Designing a minibinder against ApaG

The target was the protein ApaG from Alteromonadaceae: MDNVDVEVKIDIQVETGYLEQHSVEEEQQYAFYYSIRIENLSDMPLQILRRYWLITDGDGDTKEVEGEGVIGKQPRLGPNQHFEYTSSAVIPTEVGVMQGSYTLSDDQGQLYQAEIPAFRLAKPSALH

The starting design was a minibinder of 92 residues: MKKSARAYLIDDYEDGKKVYLYDEDGDLIDSIIVELEDEEDDIPINKGTYIFEYDGKRAEIQADTLSEIFKSIEILAEEYGFDKEELLDAFA

The two are predicted to dock like this:
């Protein structure tokens, strides 16, 4: 049995939208949802242990979020299984960027990082 | 000193849109029914109990939509001393 050169392949798809009804624009609170689909394309089971977010607003200010799992849930994804969740972010500008990573574990306790590609948060009118 | 918040979801869910609030000794302080006006654009989220911990307090929010989360956080911040920004960041 040869486990050297095991390759981890994780697919991450993100959809976002502006939440006008939960924004307080006069107080510079712009709310967005994001929906993430995480799929394990590897040949082995992987468990999502932790998340990390870097959120950059339109003024270039950053904040970081980290925590267990995806809002505490630590799904174990077999080959070709996926997990979906929706959450939100509130930033002080009409546009921003989110990026980050998930920490994953195989059944032997080896840790891996899966990068979350940067995606924009944008109020529709701010895209012009 | 600014305190940070933690948030996590468990699968437990009770019908009825309730928030349960506990002090740092784990004693129940309050339970709150969150009433929402129905809106066509509410965004579904994973159904369950969203647990928020802040400054020694714990809030358990029964939710399956984003509006329930936002309204509950607003109540916790306005009436129970939670920091709204910290709760929203913890949920992210």
């Amino acid at each position: 049995m040869d486990n050297v050169d095991v390759e981890v392949k994780i697919d991450i798809q993100v959809e976002t939208g502006y939440l006008e009804q939960h924004s307080v624009e006069e107080e510079q609170q712009y709310a967005f949802y994001y929906s993430i689909r995480i799929e394990n394309l590897s040949d082995m089971p992987l468990q999502i242990l932790r998340r990390y977010w870097l959120i950059t607003d339109g003024d270039g200010d950053t904040k970081e979020v980290e925590g267990e799992g995806v809002i505490g849930k630590q799904p174990r994804l077999g080959p070709n299984q996926h997990f979906e969740y929706t959450s939100s972010a509130v930033i002080p500008t009409e546009v921003g960027v989110m990026q980050g990573s998930y920490t994953l574990s195989d059944d032997q306790g080896q840790l891996y990082q899966a990068e979350i590609p940067a995606f924009r948060l944008a109020k529709p009118s701010a895209l012009h | 000193m600014k305190k940070s918040a933690r948030a996590y979801l468990i699968d437990d869910y009770e019908d009825g849109k309730k928030v349960y609030l506990y002090d740092e000794d784990g004693d129940l302080i309050d339970s709150i029914i969150v009433e929402l006006e129905d809106e066509e654009d509410d965004i579904p989220i994973n159904k369950g109990t969203y647990i928020f911990e802040y400054d020694g307090k714990r809030a358990e929010i029964q939710a399956d939509t984003l509006s329930e989360i936002f309204k509950s956080i607003e109540i916790l911040a306005e009436e129970y001393g939670f920091d709204k920004e910290e709760l929203l960041d913890a949920f992210a």

All structures and binding changes here came from a computer model's assessment of each variant's interface, not from measurement.

The binder lay against the target's strands and neighbouring loops. Its first strand met the target loop running from Ile71 to Lys73, while its Ile43, Ile45 and Asn46 rested on target Tyr33, Thr86 and Tyr85, respectively. Phe70, in the binder's first helix, nestled among target Leu19, His22, Ala31, Ser88 and Val90. The second helix and the chain's end reached target Arg51, Lys63 and Ser87. This design was the first reference, meaning the best design so far, from which each candidate was made and against which it was judged.

1. E39N changed a loop glutamate that grazed target Gln21, and D89A removed a second-helix aspartate salt-bridged to target Lys63. As I read the prediction, the pair was a non-event for binding. Asn39 hydrogen-bonded to target Gln21, while Ala89 only brushed target Lys63 and Val65. Either the salt bridge mattered little or the new bond offset its loss.

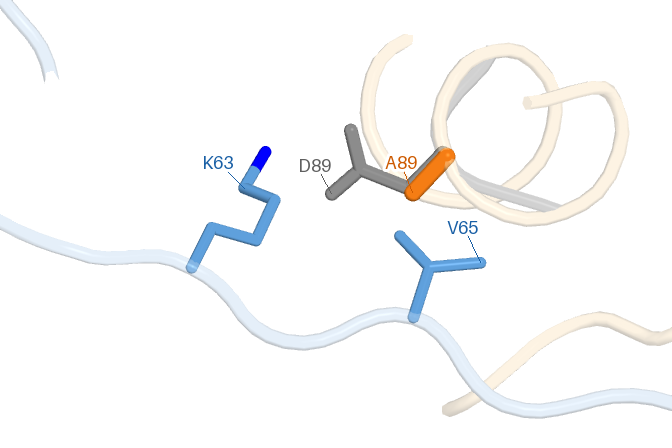
D89A beside target Lys63 and Val65, with the old side chain gray, the new one orange and target residues blue. In every panel, a dashed line is a polar contact in that particular model; a bond that most other predictions lack is treated as absent in the text.

2. D89H replaced the same aspartate, and A92S altered the terminal alanine, whose backbone bonded to target Arg51. In silico, affinity was about unchanged. His89 gave up the salt bridge, and Ser92 kept the Arg51 bond while adding one to the backbone of target Ser88. Trading polar contacts apparently brought no net benefit.

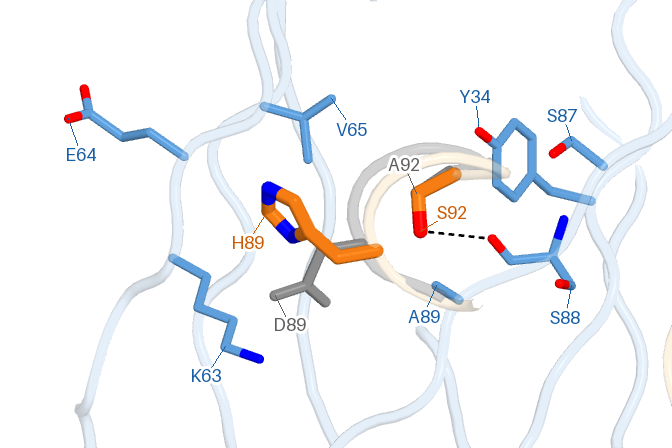
A92S and D89H near target Lys63, Glu64, Val65 and Ser88.

3. L9D replaced a first-strand leucine that lay against target Ile71 and Lys73 and paired with the Ile71 backbone; E85N removed the second helix's other salt bridge to target Lys63. Under these mutations, the predicted interaction was essentially unaffected. Asp9 formed a salt bridge with target Lys73, Asn85 merely skimmed target Gln29, and binder Arg6 lost its bridge to target Glu68. The new charge pair may have compensated for the losses.

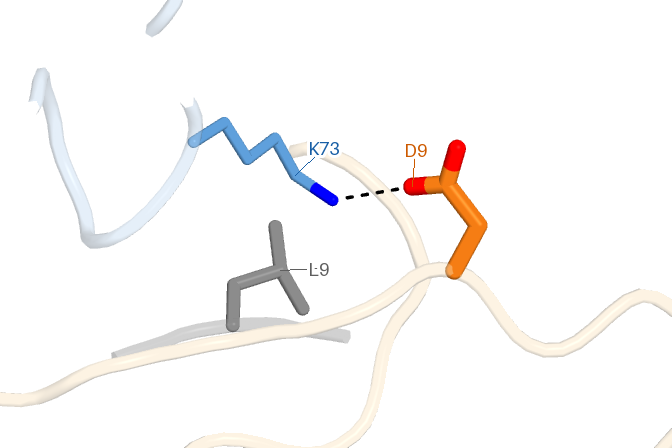
L9D beside target Lys73, with the old binder laid onto the new pose.

4. D89N and A92M again changed the aspartate paired with target Lys63 and the alanine bonded to target Arg51. Set against the reference, this candidate was predicted to bind tighter, and both mutations were carried forward. Asn89 hydrogen-bonded to target Lys63 and touched Val65. Met92 reached target Ile55, Val65, Ala89 and Met98, with backbone bonds to Tyr34 and Arg51. Its long, flexible side chain probably covered a hydrophobic patch beyond the reach of alanine or serine, although neither mutation was tested alone.

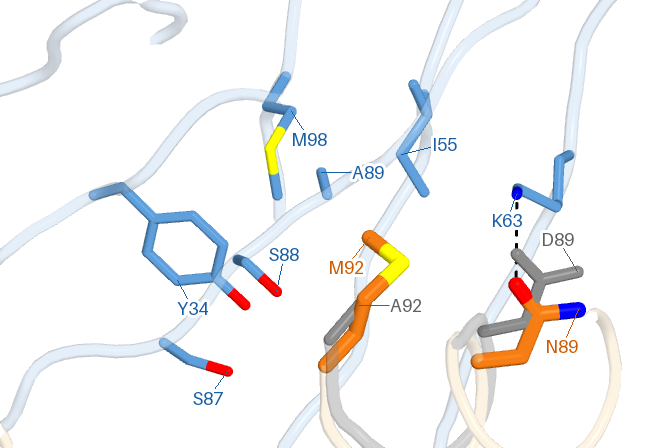
A92M and D89N among target Tyr34, Ile55, Lys63, Ala89 and Met98.

5. R6K changed the first-strand arginine paired with target Glu68, and Y50F took the hydroxyl from a fourth-strand tyrosine resting on target Ile71. Carrying both, the binder formed a weaker modelled interaction than the reference. Lys6 found no lasting partner, Phe50 scarcely reached Ile71, and binder Met92 lost its bond to target Arg51. Lysine's shorter reach may have contributed, but either conservative swap could have been responsible.

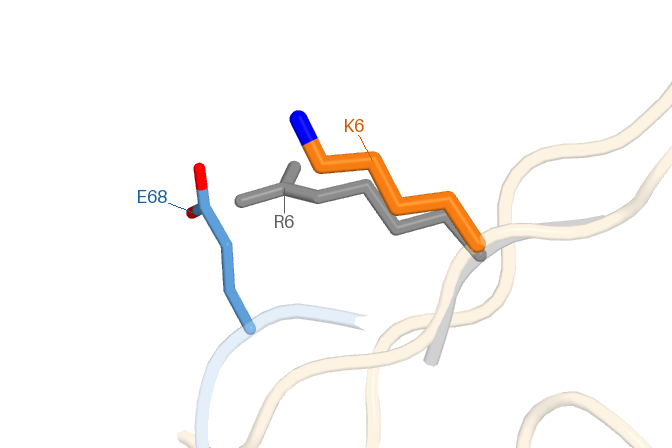
R6K beside target Glu68.

6. E40Q neutralised a loop glutamate with no stable target contact, and L88F enlarged a second-helix leucine lying on target Val90. To my eye, the prediction showed neither gain nor loss. Gln40 grazed target Gln21, and Phe88 still lay on Val90, so the larger ring seemingly found nothing more to bury.

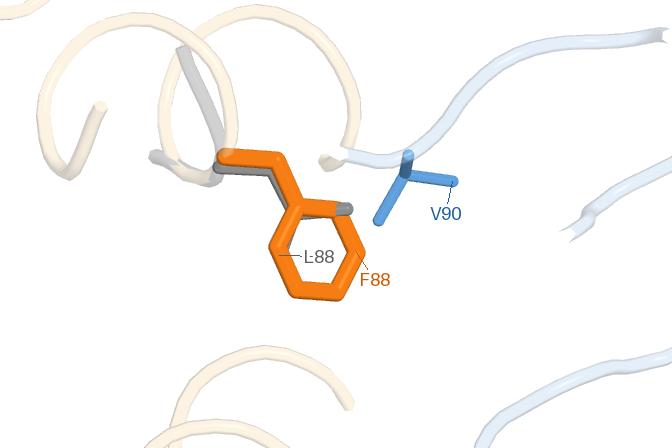
L88F beside target Val90.

7. D11F replaced a loop aspartate salt-bridged to target Lys73, and E37D shortened a loop residue without a target partner. In silico, affinity fell. Phe11 leaned on Lys73, and Asp37 remained unengaged. The lost charge pair was the likelier cause, since a ring can cover lysine's carbon chain but cannot balance its charge.

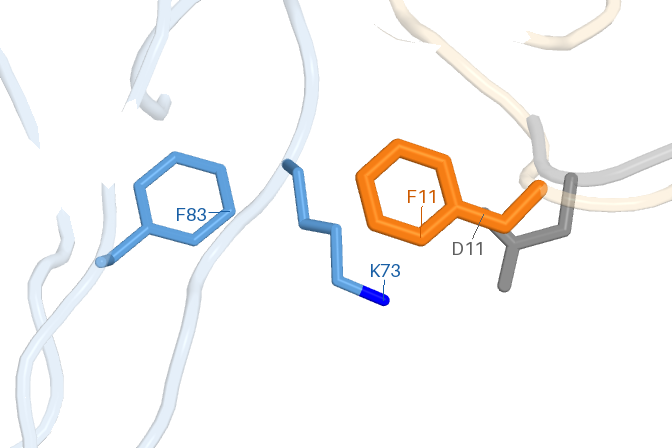
D11F near target Lys73 and Phe83.

8. N46K changed a loop asparagine that hydrogen-bonded to the backbone of target Glu84 and touched Tyr85; L88N put a polar residue in place of the leucine on target Val90. Under these mutations, the predicted interaction was strongly disfavoured. Lys46 lay against target Ile71 and Phe83 without the backbone bond, and Asn88 hardly met Val90. A short amide probably suited the target's exposed backbone better than lysine did, though losing the leucine may also have hurt.

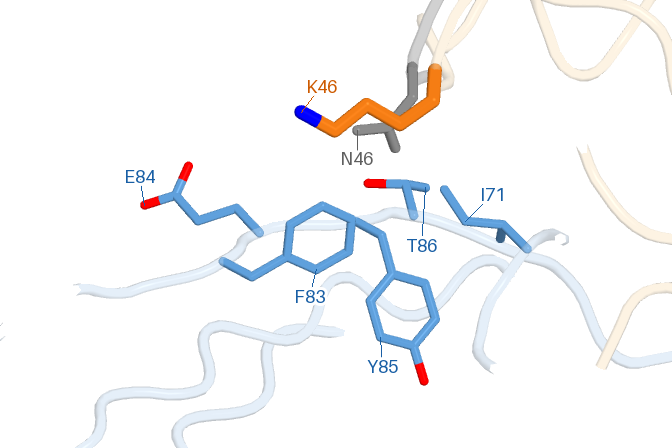
N46K among target Ile71, Phe83, Glu84 and Tyr85.

9. A7L enlarged a first-strand alanine that brushed target Ile71 and Gly72. F91Q replaced a second-helix phenylalanine that pressed on target Ile71 and Ser87 and bonded to Ser87 through its backbone. Compared with the reference, this candidate was predicted to bind far more weakly. It could not be placed reliably on the target, so no new contacts could explain the result. Loss of the ring's hydrophobic packing was one possibility.

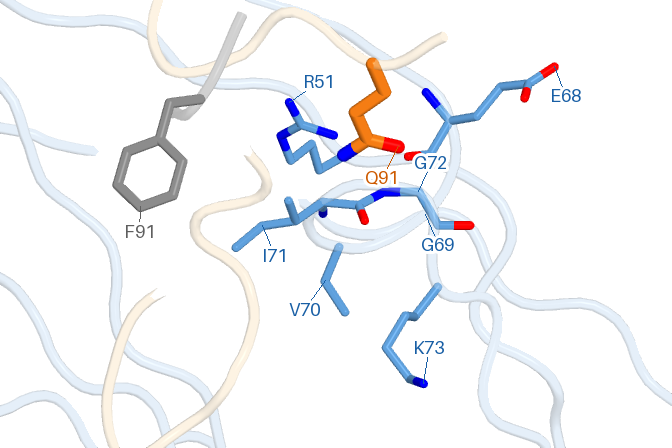
F91Q near target Arg51 and Glu68 to Lys73, with the candidate laid onto the earlier design's pose.

10. A7L, at the alanine beside target Ile71 and Gly72, now came with I10S, at a first-strand isoleucine lacking any steady target contact. Carrying these, the binder formed a stronger predicted interaction and became the new reference. Leu7 settled onto Ile71 and Gly72, while Ser10 stayed unengaged. Binder Leu9 shifted its backbone pairing from target Ile71 to Gly72, and binder Tyr50 left Ile71. Fuller coverage of this loop plausibly explained the gain, though an indirect effect of Ser10 remained possible. The result also pointed to F91Q as the previous candidate's problem.

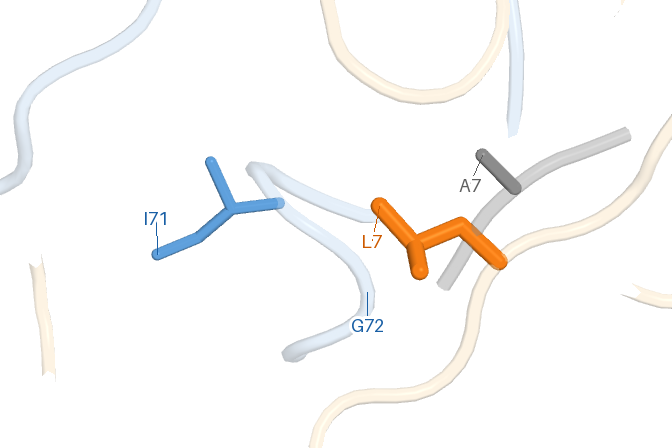
A7L beside target Ile71 and Gly72.

11. L9F enlarged the leucine spanning target Ile71 to Lys73, and Y20F changed a second-strand tyrosine with no target partner. As I see it, the computed effect on binding was negligible. Phe9 kept the backbone bond to target Gly72 and touched Gly72 and Lys73, while Phe20 made no lasting contact. Having accepted both aspartate and phenylalanine, position 9 seemed undemanding about its side chain.

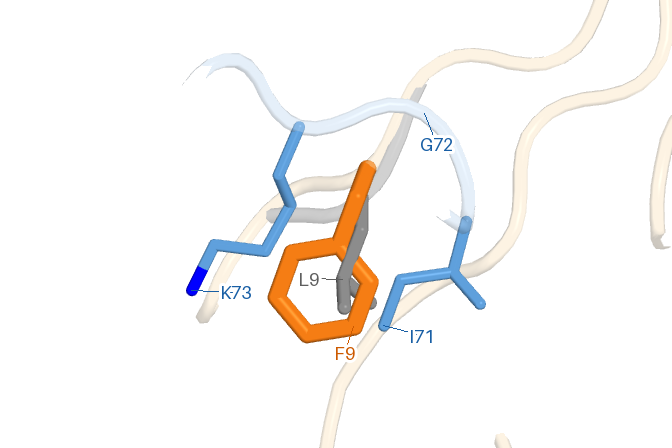
L9F along target Ile71, Gly72 and Lys73.

12. L9F, at that same leucine, was combined with N46E, at the asparagine touching target Ile71 and Tyr85 and bonded to the Glu84 backbone. In silico, affinity dropped sharply. Glu46 paired with target Lys73, binder Asp11 lost its own bridge to that lysine, and binder Leu7 and Phe9 came off the target loop. Because L9F had been tolerated, N46E was the likely culprit: glutamate lacks asparagine's hydrogen-bond donor and may have competed for the lysine.

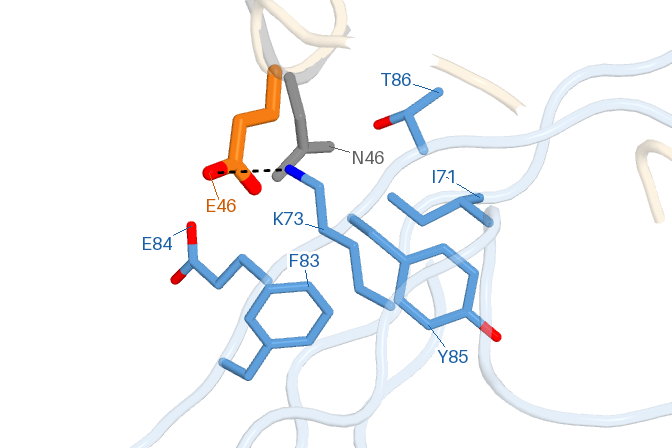
N46E among target Ile71, Lys73, Glu84 and Tyr85.

13. Y8F altered a first-strand tyrosine that skimmed target Gly72, and I61V trimmed a fifth-strand residue with no stable target contact. Under this pair, the modelled interaction stayed about the same. Phe8 still only skimmed Gly72 and Val61 remained unengaged, suggesting that neither deleted group had served the interface.

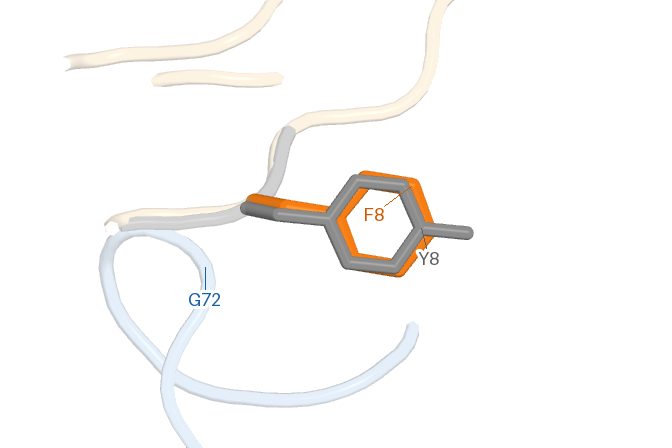
Y8F beside target Gly72.

14. E85R reversed the charge facing target Lys63, and F91E put an acid in place of the ring on target Ile71 and Ser87. Versus the reference, this candidate was expected to bind much more weakly. Arg85 had no steady partner, Glu91 turned to target Arg51 and Val65, and binder Leu9 lost its hold on target Gly72. The new salt bridge to Arg51 apparently could not replace the ring's packing, though repulsion between Arg85 and the target lysine may have added to the damage.

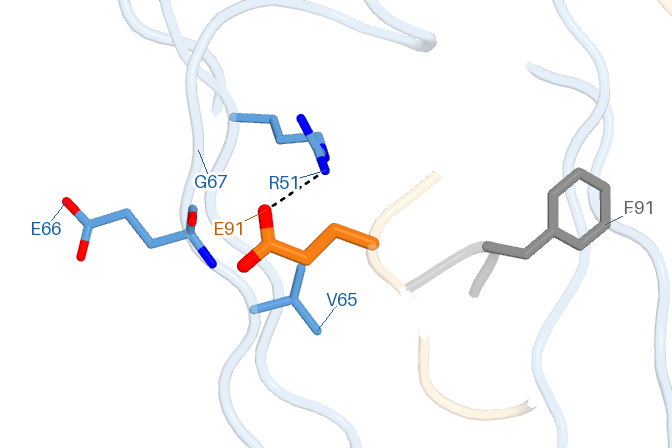
F91E near target Arg51 and Val65, with the old binder laid onto the new pose.

15. L88V shortened a leucine that by now only grazed target Val90. N89G removed a side chain that bonded to target Lys63 and touched Val65. Carrying both, the binder roughly matched the reference in predicted binding. Val88 had no lasting contact, while Gly89 retained a backbone bond to target Arg51. Both original side chains therefore looked dispensable.

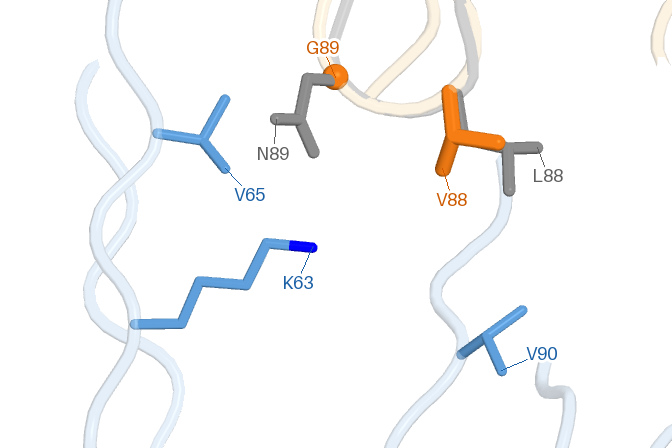
N89G and L88V near target Lys63, Val65 and Val90.

16. A90Q lengthened a second-helix alanine whose backbone bonded to target Arg51, and F91S removed the ring lying on target Ile71 and Ser87. The way I read it, the prediction was a heavy loss for binding. Gln90 and Ser91 kept their backbone bonds, but the ring's packing vanished, and binder Phe70 and Met92 lost contact with target Val90 and Trp53, respectively. Backbone bonds alone seemed unable to hold this region in place.

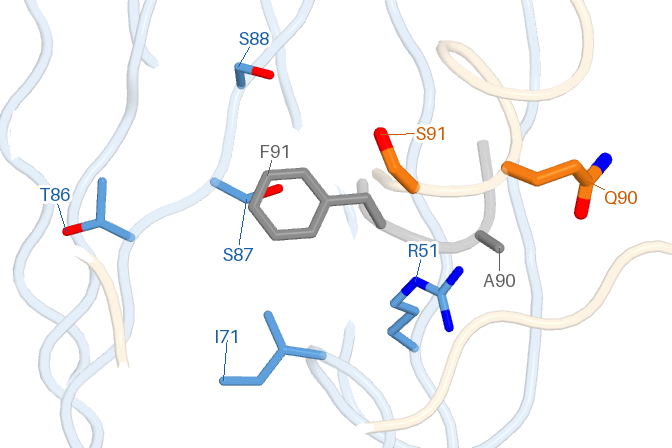
F91S and A90Q near target Arg51, Ile71 and Ser87.

The best design overall was candidate 10, which carried A7L, I10S, D89N and A92M. Its interface was modelled with confidence, and it was predicted to bind far better than the start.

Its sequence was: MKKSARLYLSDDYEDGKKVYLYDEDGDLIDSIIVELEDEEDDIPINKGTYIFEYDGKRAEIQADTLSEIFKSIEILAEEYGFDKEELLNAFM

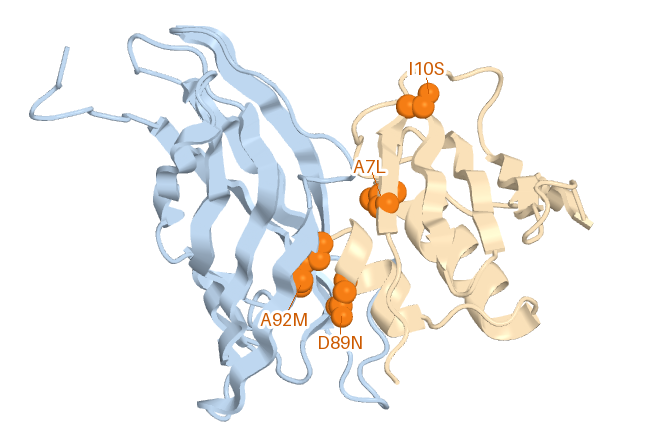
The final complex, with the target pale blue, the binder pale orange and the side chains that differ from the start as orange spheres.

Against ApaG, the predictions favoured hydrophobic side chains at three binder positions: leucine at 7 on target Ile71 and Gly72, phenylalanine at 91 on target Ile71 and Ser87, and methionine at 92 on target Trp53, Ile55, Val65 and Ala89. They also favoured two polar contacts, from binder Asn46 to the target Glu84 backbone and from binder Asp11 to target Lys73. Because mutations always came in pairs, these assignments remained inferences. Binder Phe70 made broad contacts but was never varied, whereas positions 9 and 89 accepted diverse residues and 88 accepted other hydrophobic ones. The changes to avoid, by these predictions, were a polar residue at 91, either charge at 46, loss of the acid at 11, and the joint replacement of Arg6 and Tyr50.